A nanobody aimed at this site on a Rieske domain-containing protein from Halomonadaceae had to fit a surface of strands, loops and a short stretch of helix. Nonpolar side chains lay there among charged groups and exposed backbone, so covering the former meant accommodating the latter. All structures and binding effects described here were computed, and none was measured.

Target sequence: MHDAWRNYANAPQEGAIVCPSNVIQEGKSHCLEIINNDGSFPVIATRIEGAIYCYVNACPHQYLPLNYRSDSIISSDGSRLLCSAHGAAFDIKTGNCLTGAFDKLDAIPVFEDQEGNVCIG

Starting nanobody (VHH): QVQLQESGGGLVQPGGSLRLSCAASGFTVSRSNMSWVRQAPGEGREWVSYILGLSGTAYYADSVKGRFTIARDNVKNTLYLLMDSLKSDDTAVYYCARLVGYSSSSSSGKGYFVWGQGTQVTVSS

Co-folded model of the target and the binder:
């Protein structure tokens, strides 16, 4: 099991609350942070056809946030996440880089709990 | 000790406006992810708005989008909910809540919400 998100600074524990579920709106990208005692952990969450896809907000090239230069980081057709710093594009559902030989985005497994929150896990 | 105290509720006519306040102590509002949540009589709690502490980006439930605004005053360490164009369906007790992230002192480590005591908003002709 590859859990690269666990290797980032300030990575939270499994079960950590990301945000209320209704924050993540259909067809839109959401640049969020999980705040803990040691700092913050940046995430991107997108809801597509009801399912939530969550990634560490770090472009694999130089690990800058995808929204480094602009919050406009979702393609007009809603299928790709765009790195505003380097122009790389990634498939929203898989995190795979679509515009070169760069590594994929680091996926974070999430679920929606019965309390109405998105949680890591 | 973390404390949240809501105020500013009351009785208002449809179409009216109110500003709710959530005075915070024991933490810094401008570095905290915070929510407004409401509960109508006989109903479960309904999420209303969420604000990111670091970026200040705000999110709203569809039922209040365009009518409500979440805001902060960092000098007063206070969260606000500015409510315009109030409807009878907005009648509820309104709570502010702070998401406490992972804490090394917590056995679970996943975080939790700290809630205020609530303030009643009643929209009635």
């Amino acid at each position: 099991m590859h859990d690269a998100w666990r290797n980032y600074a300030n990575a939270p524990q499994e079960g950590a609350i990301v945000c209320p579920s209704n924050v993540i709106q259909e067809g839109k990208s959401h640049c969020l942070e999980i705040i803990n005692n040691d700092g913050s952990f940046p995430v991107i969450a997108t809801r597509i056809e009801g399912a939530i896809y969550c990634y560490v907000n770090a472009c694999p090239h130089q690990y800058l946030p995808l929204n480094y230069r602009s919050d406009s980081i979702i393609s007009s057709d809603g299928s790709r996440l765009l790195c505003s710093a380097h122009g790389a594009a990634f498939d929203i559902k898989t995190g795979n880089c679509l515009t070169g030989a760069f590594d994929k985005l680091d996926a974070i497994p999430v679920f929606e709990d019965q309390e109405g929150n998105v949680c890591i896990g | 000790q973390v404390q949240l105290q809501e105020s500013g509720g009351g009785l208002v006519q449809p179409g009216g406006s109110l500003r709710l306040s959530c005075a915070a102590s024991g933490f810094t509002v401008s570095r905290s992810n915070m929510s407004w949540v409401r509960q109508a009589p006989g109903e479960g709690r309904e999420w209303v708005s969420y604000i990111l502490g670091l970026s200040g980006t705000a999110y709203y439930a569809d039922s209040v989008k365009g009518r409500f605004t979440i805001a902060r005053d960092n000098v007063k360490n206070t969260l606000y909910l500015l409510m315009d164009s109030l409807k009878s369906d907005d009648t509820a007790v309104y709570y502010c809540a702070r998401l406490v992230g992972y804490s090394s002192s917590s056995s679970s480590g996943k975080g939790y919400f700290v809630w205020g005591q609530g303030t009643q908003v009643t929209v009635s002709s």

In the starting model, the binder's framework residue Trp47 and CDR2 residue Tyr50 lay against the target around Pro20 and Val23. Binder Asn33, Leu52, Leu54 and Tyr59 lined the target strand from His30 to Ile35, while CDR3 met target Ile17 and nearby loop residues. Numbering runs sequentially along each chain and follows no antibody scheme. Each mutant was made from, and compared with, the best design so far.

When V100P and F113I were made together in CDR3, predicted binding to the target went up. Binder Val100 had made no lasting contact, whereas Pro100 rested against target Ile17, and Ile113 kept the contact that Phe113 had made with the same residue. Elsewhere, binder Asn33 reached target Ile35, Tyr59 gained a hydrogen bond to the target backbone, and Leu54 traded packing against Glu33 for Gly39. Proline may have stiffened the loop while adding nonpolar cover, but the two mutations could not be credited separately. Both were carried forward.

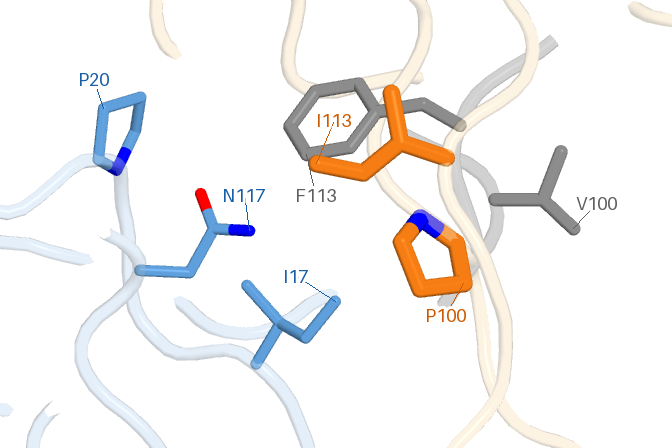
V100P and F113I near target Ile17, Pro20 and Asn117, with old side chains in gray, new ones in orange and target residues in blue. Dashes in these pictures mark polar contacts in a single prediction; the text follows the consensus of the predictions, so the two can differ.

Where S105T was made in CDR3, the binder's modelled affinity was about preserved. Ser105 had only grazed target Gln13, and threonine made no consistent contact. An extra methyl group at the fringe of the interface presumably had little to gain or disturb, and serine was kept.

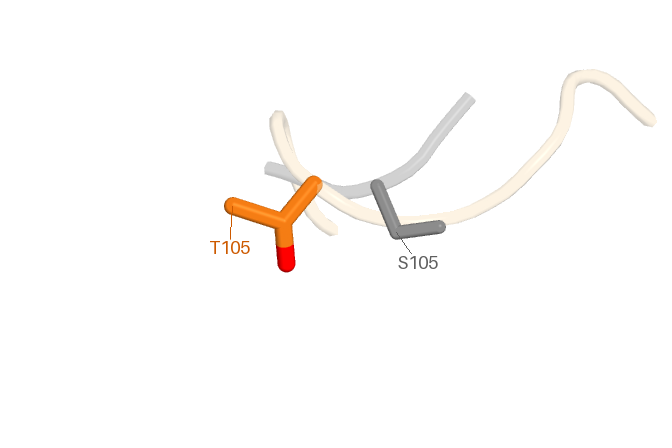
S105T, with no target residue close enough to be drawn.

For Y59I in CDR2, the computed binding outlook was strongly negative. Tyr59 had spread its ring across target Val23, His30 and Leu32 and hydrogen-bonded to the backbone of Cys31. The mutant could not be placed reliably on the target, so its contacts were unknown. A shorter side chain that branches close to the backbone may have been a poor match for this broad patch.

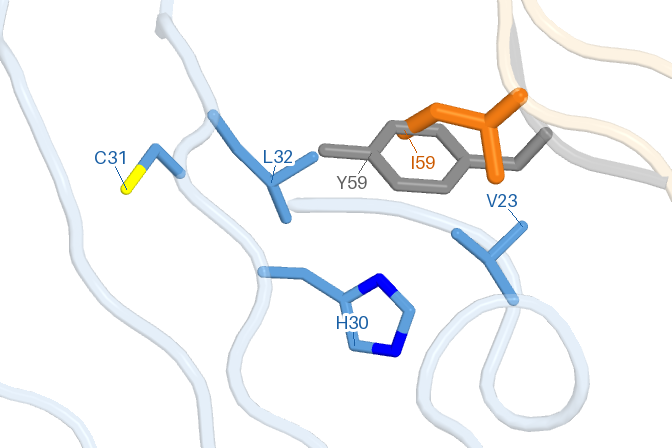
Y59I beside target Val23, His30, Cys31 and Leu32.

It seemed that S55Y in CDR2 with S104Y in CDR3 left predicted affinity much lower. Binder Ser55 had hydrogen-bonded through its backbone to target Glu33, and Ser104 had brushed target Asn37. With both tyrosines present, no trustworthy arrangement of the complex emerged. Large rings may have crowded the interface or reshaped the loops, and either mutation could have been responsible.

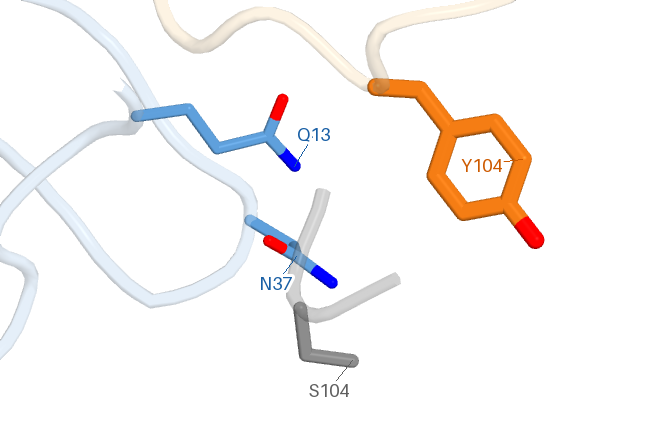
S104Y laid onto the earlier design's pose, near target Gln13 and Asn37.

Probably, the CDR2 pair L54Y and Y59L left the binder holding the target about as tightly, according to the prediction. Tyr54 did what leucine had done, lying against target Ile35, Gly39 and Ser40 and keeping its backbone hydrogen bond to Glu33. Leu59 only skimmed target Cys31 and Leu32, and binder Tyr50 lost its contacts with target Val18, Cys19 and Pro20. In return, binder Asp62 formed a salt bridge with target Lys28, and binder Leu99 reached Cys19. These gains may have offset the losses, and a ring at position 59 appeared dispensable in this combination. Neither mutation was kept.

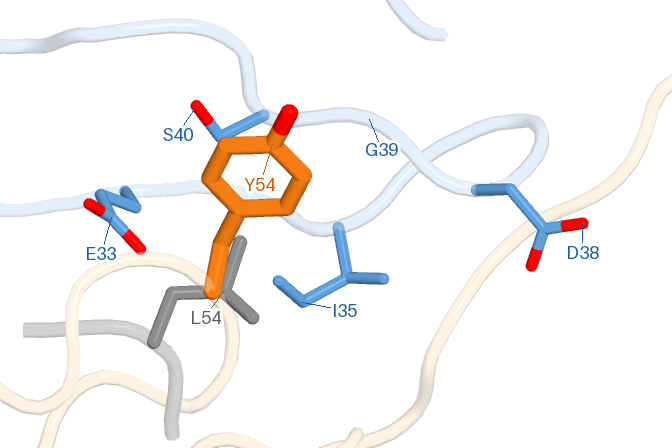
L54Y beside target Glu33, Ile35, Asp38, Gly39 and Ser40.

With I113N in CDR3, computed affinity was greatly diminished versus the best design so far. Ile113 had leaned on target Ile17, while asparagine found no stable contact. The two side chains are similar in size, so the likely cause was polarity: an amide is costly to remove from water and offers little to a hydrocarbon neighbour.

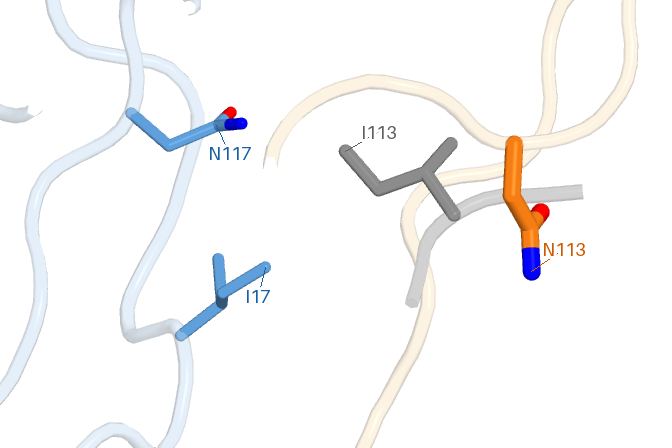
I113N near target Ile17 and Asn117.

When Y50L was made in CDR2, predicted binding went down sharply. Tyr50 had covered target Cys19, Pro20 and Val23 and formed a hydrogen bond to the backbone of Val18. The leucine mutant gave no dependable model of the complex. Leucine has neither a flat ring nor a hydroxyl, and the loss of either might have mattered.

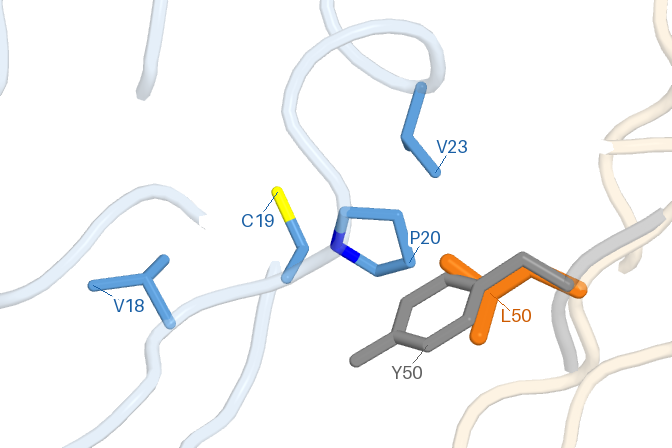
Y50L laid onto the earlier design's pose, beside target Val18, Cys19, Pro20 and Val23.

Where Y50W was made, the binder's expected affinity fell steeply. Again its position on the target was uncertain, so aromatic character alone was apparently insufficient. Tryptophan is bulkier than tyrosine and holds its hydrogen-bond donor elsewhere. Together with the leucine result, this suggested that the site suited tyrosine's particular shape and its reach to the backbone of target Val18.

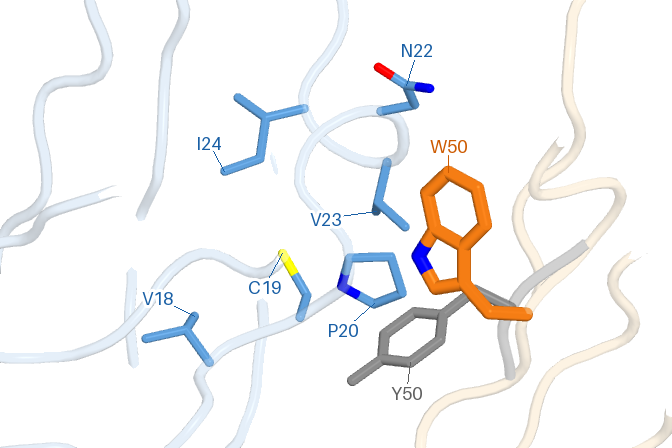
Y50W laid onto the earlier design's pose, among target Val18, Cys19, Pro20, Asn22, Val23 and Ile24.

The modelled binding outlook for Y102F with K110N, both in CDR3, was very unfavourable. Tyr102 had nestled against target Ala16 and Ile34, hydrogen-bonded to the backbone of Ile17, and paired its own backbone with those of Ile35 and Asn37. Binder Lys110 had rested on target Gly15. No reliable placement was found for the mutant. Phenylalanine removed a hydroxyl, and asparagine replaced a long, positively charged side chain, but their shares in the result could not be separated.

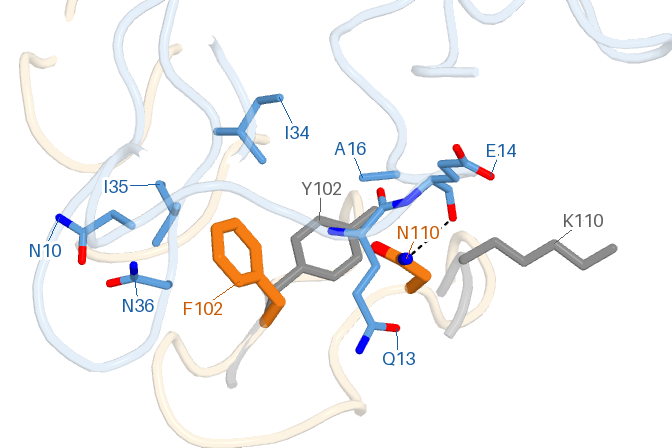
Y102F and K110N with nearby target residues, including Gln13, Glu14, Ala16, Ile34 and Ile35.

It appeared that P100I in CDR3 left computed affinity lower. Proline had sat against target Ile17, whereas isoleucine made only glancing contact with Ile17 and Ile35. Binder Gly101 gained a backbone hydrogen bond with Ile17, but among other shifts, binder Tyr50 and Tyr60 lost their hydrogen bonds to target Val18 and Gln25, respectively. This single mutation supported a role for proline itself, perhaps because its ring restricts the backbone to a shape that fits the site.

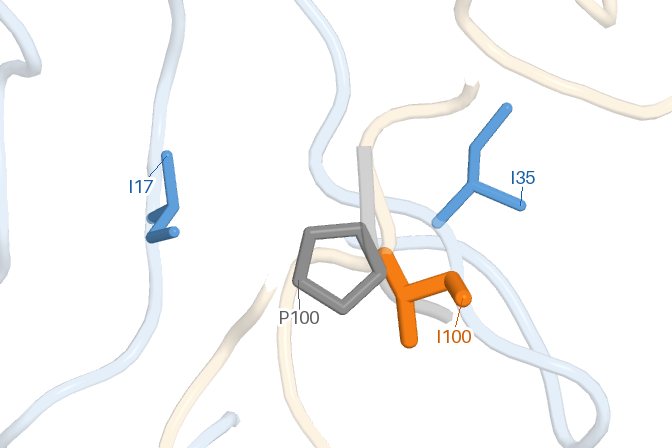
P100I beside target Ile17 and Ile35.

In all likelihood, the CDR3 pair G109Q and I113S left the modelled binder gripping the target far less tightly. Gly109 had made a backbone hydrogen bond to target Gln13, and Ile113 had helped cover target Ile17. The mutant's binding geometry was too uncertain to read. A small polar residue at position 113 plausibly shared asparagine's drawback, although replacing a flexible glycine could also have distorted the loop.

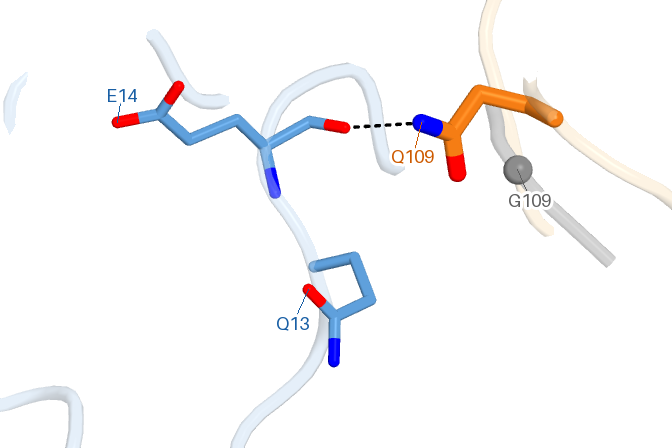
G109Q near target Gln13 and Glu14.

With S104E in CDR3, predicted affinity stood far below that of the best design so far. Serine had made only slight contact with target Asn37, and glutamate held no steady contact. Nearby, binder Tyr102 lost its packing against target Ala16 and its hydrogen bond to Ile17, meeting Pro12 and Asn36 instead. A larger, charged residue may have disturbed the loop, but the contacts did not fully explain so large a drop.

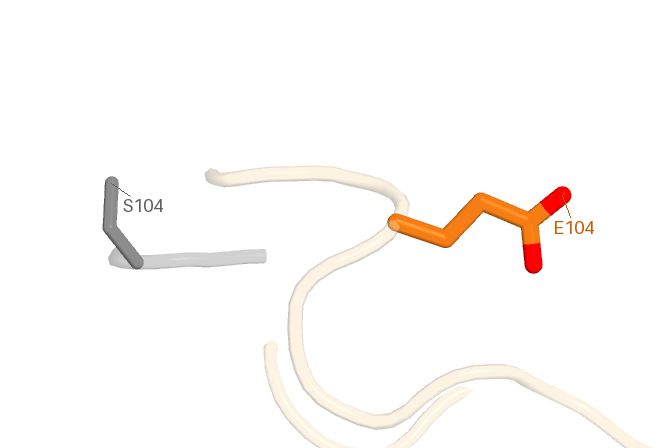
S104E with the old binder laid onto the new pose, and no target residue close enough to be drawn.

When Y59W was made in CDR2, computed binding to the target went up. Tryptophan lay across target Val23, His30 and Leu32, as tyrosine had, but gave up the hydrogen bond to Cys31. Binder Tyr102 also gained contact with target Pro12. The wider ring probably covered the patch more fully, which would make surface fit more valuable here than the hydroxyl. This mutant became the best design so far.

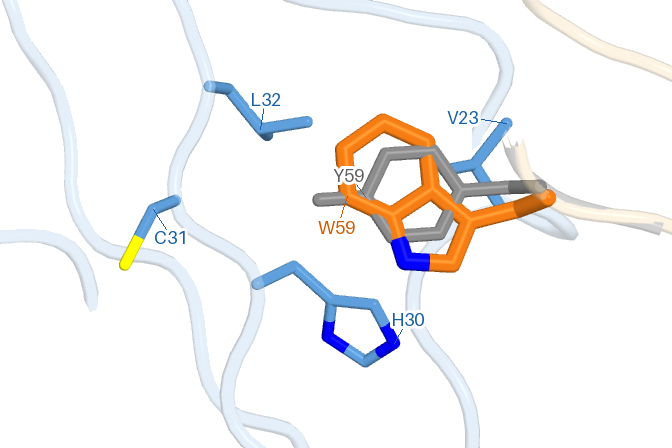
Y59W beside target Val23, His30, Cys31 and Leu32.

Where Y102W was made in CDR3, modelled affinity dropped a long way. Tryptophan still touched target Pro12 and Ala16 and added Gln13 and Asn36, but it lost Ile34 and the hydrogen bonds to the backbones of Ile17 and Asn37. Binder Trp47 also came away from target Pro20. The larger ring seemed unable to sit where tyrosine had, and may have shifted the binder as a result.

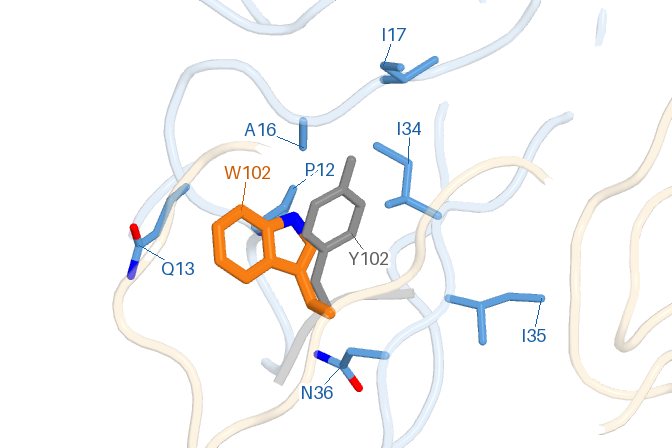
Y102W among target Pro12, Gln13, Ala16, Ile17, Ile34, Ile35 and Asn36.

For L99Y in CDR3, the predicted binding outlook was positive. Leucine had packed against target Ile17, and tyrosine kept that contact while extending to Pro20. Aromatic faces pack well against proline rings, so the longer side chain probably helped by bridging these nonpolar residues. L99Y was carried forward.

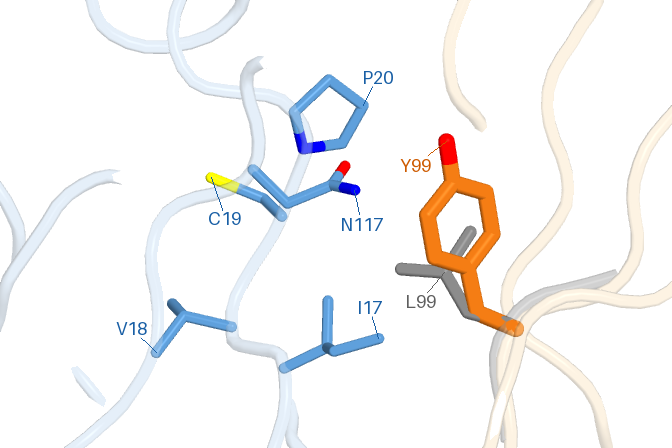
L99Y near target Ile17, Val18, Cys19, Pro20 and Asn117.

Most likely, Y102G in CDR3 left computed binding about as tight as before. All the contacts of the tyrosine side chain disappeared, and binder Lys110 lost touch with target Gly15. Glycine nevertheless kept the backbone hydrogen bond with target Ile35 and made one with Gln13 in place of Asn37. Backbone pairing may therefore have mattered more than the ring, with a missing side chain easier to accommodate than an oversized one. The result also cautioned against blaming the earlier Y102F and K110N outcome on the lost hydroxyl alone. Tyrosine was retained.

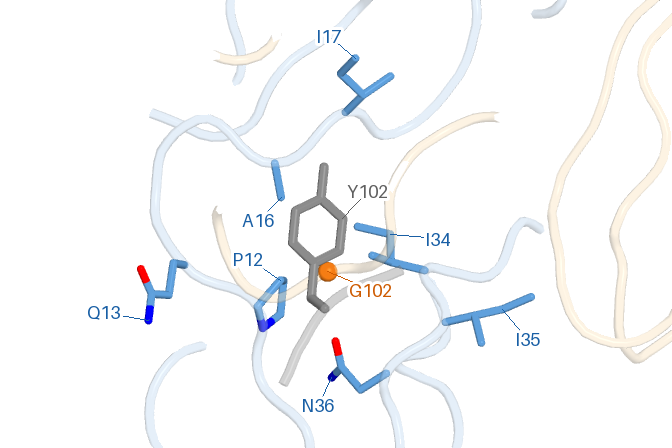
Y102G among target Pro12, Gln13, Ala16, Ile17, Ile34, Ile35 and Asn36.

The best design overall carried Y59W, L99Y, V100P and F113I. It was predicted to bind far better than the starting nanobody, and its interface was modelled with confidence.

Final sequence: QVQLQESGGGLVQPGGSLRLSCAASGFTVSRSNMSWVRQAPGEGREWVSYILGLSGTAWYADSVKGRFTIARDNVKNTLYLLMDSLKSDDTAVYYCARYPGYSSSSSSGKGYIVWGQGTQVTVSS

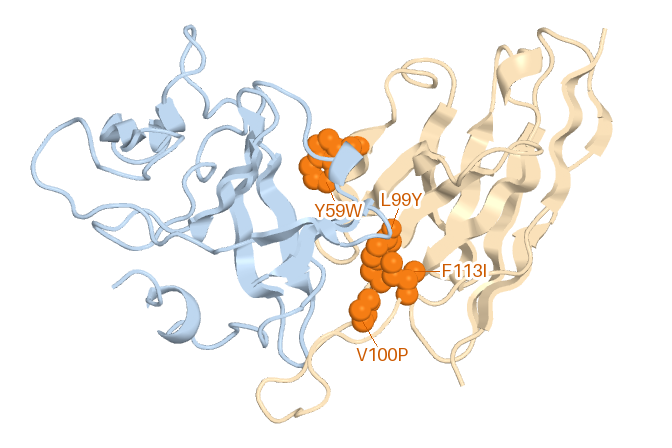
The whole final complex, with the target in pale blue, the binder in pale orange and the side chains that differ from the start as orange spheres.

Taken together, the predictions favoured nonpolar cover around target Ile17, supplied by binder Pro100, a hydrophobic residue such as isoleucine at 113, and a tyrosine at 99 long enough to reach target Pro20. In CDR2 they favoured tyrosine at 50, which combined packing with a hydrogen bond to the target backbone, and tryptophan at 59 across target Val23, His30 and Leu32. The preferred design also used the backbone of binder positions 54, 55 and 102 to hydrogen-bond along target Glu33 to Asn37, with either tyrosine or glycine acceptable at 102. The predictions argued against leucine or tryptophan at binder position 50, isoleucine at 59 or 100, tryptophan at 102 and polar residues at 113. They also favoured keeping the small serine at 104 over a bulky or charged replacement, even though it hardly met the target.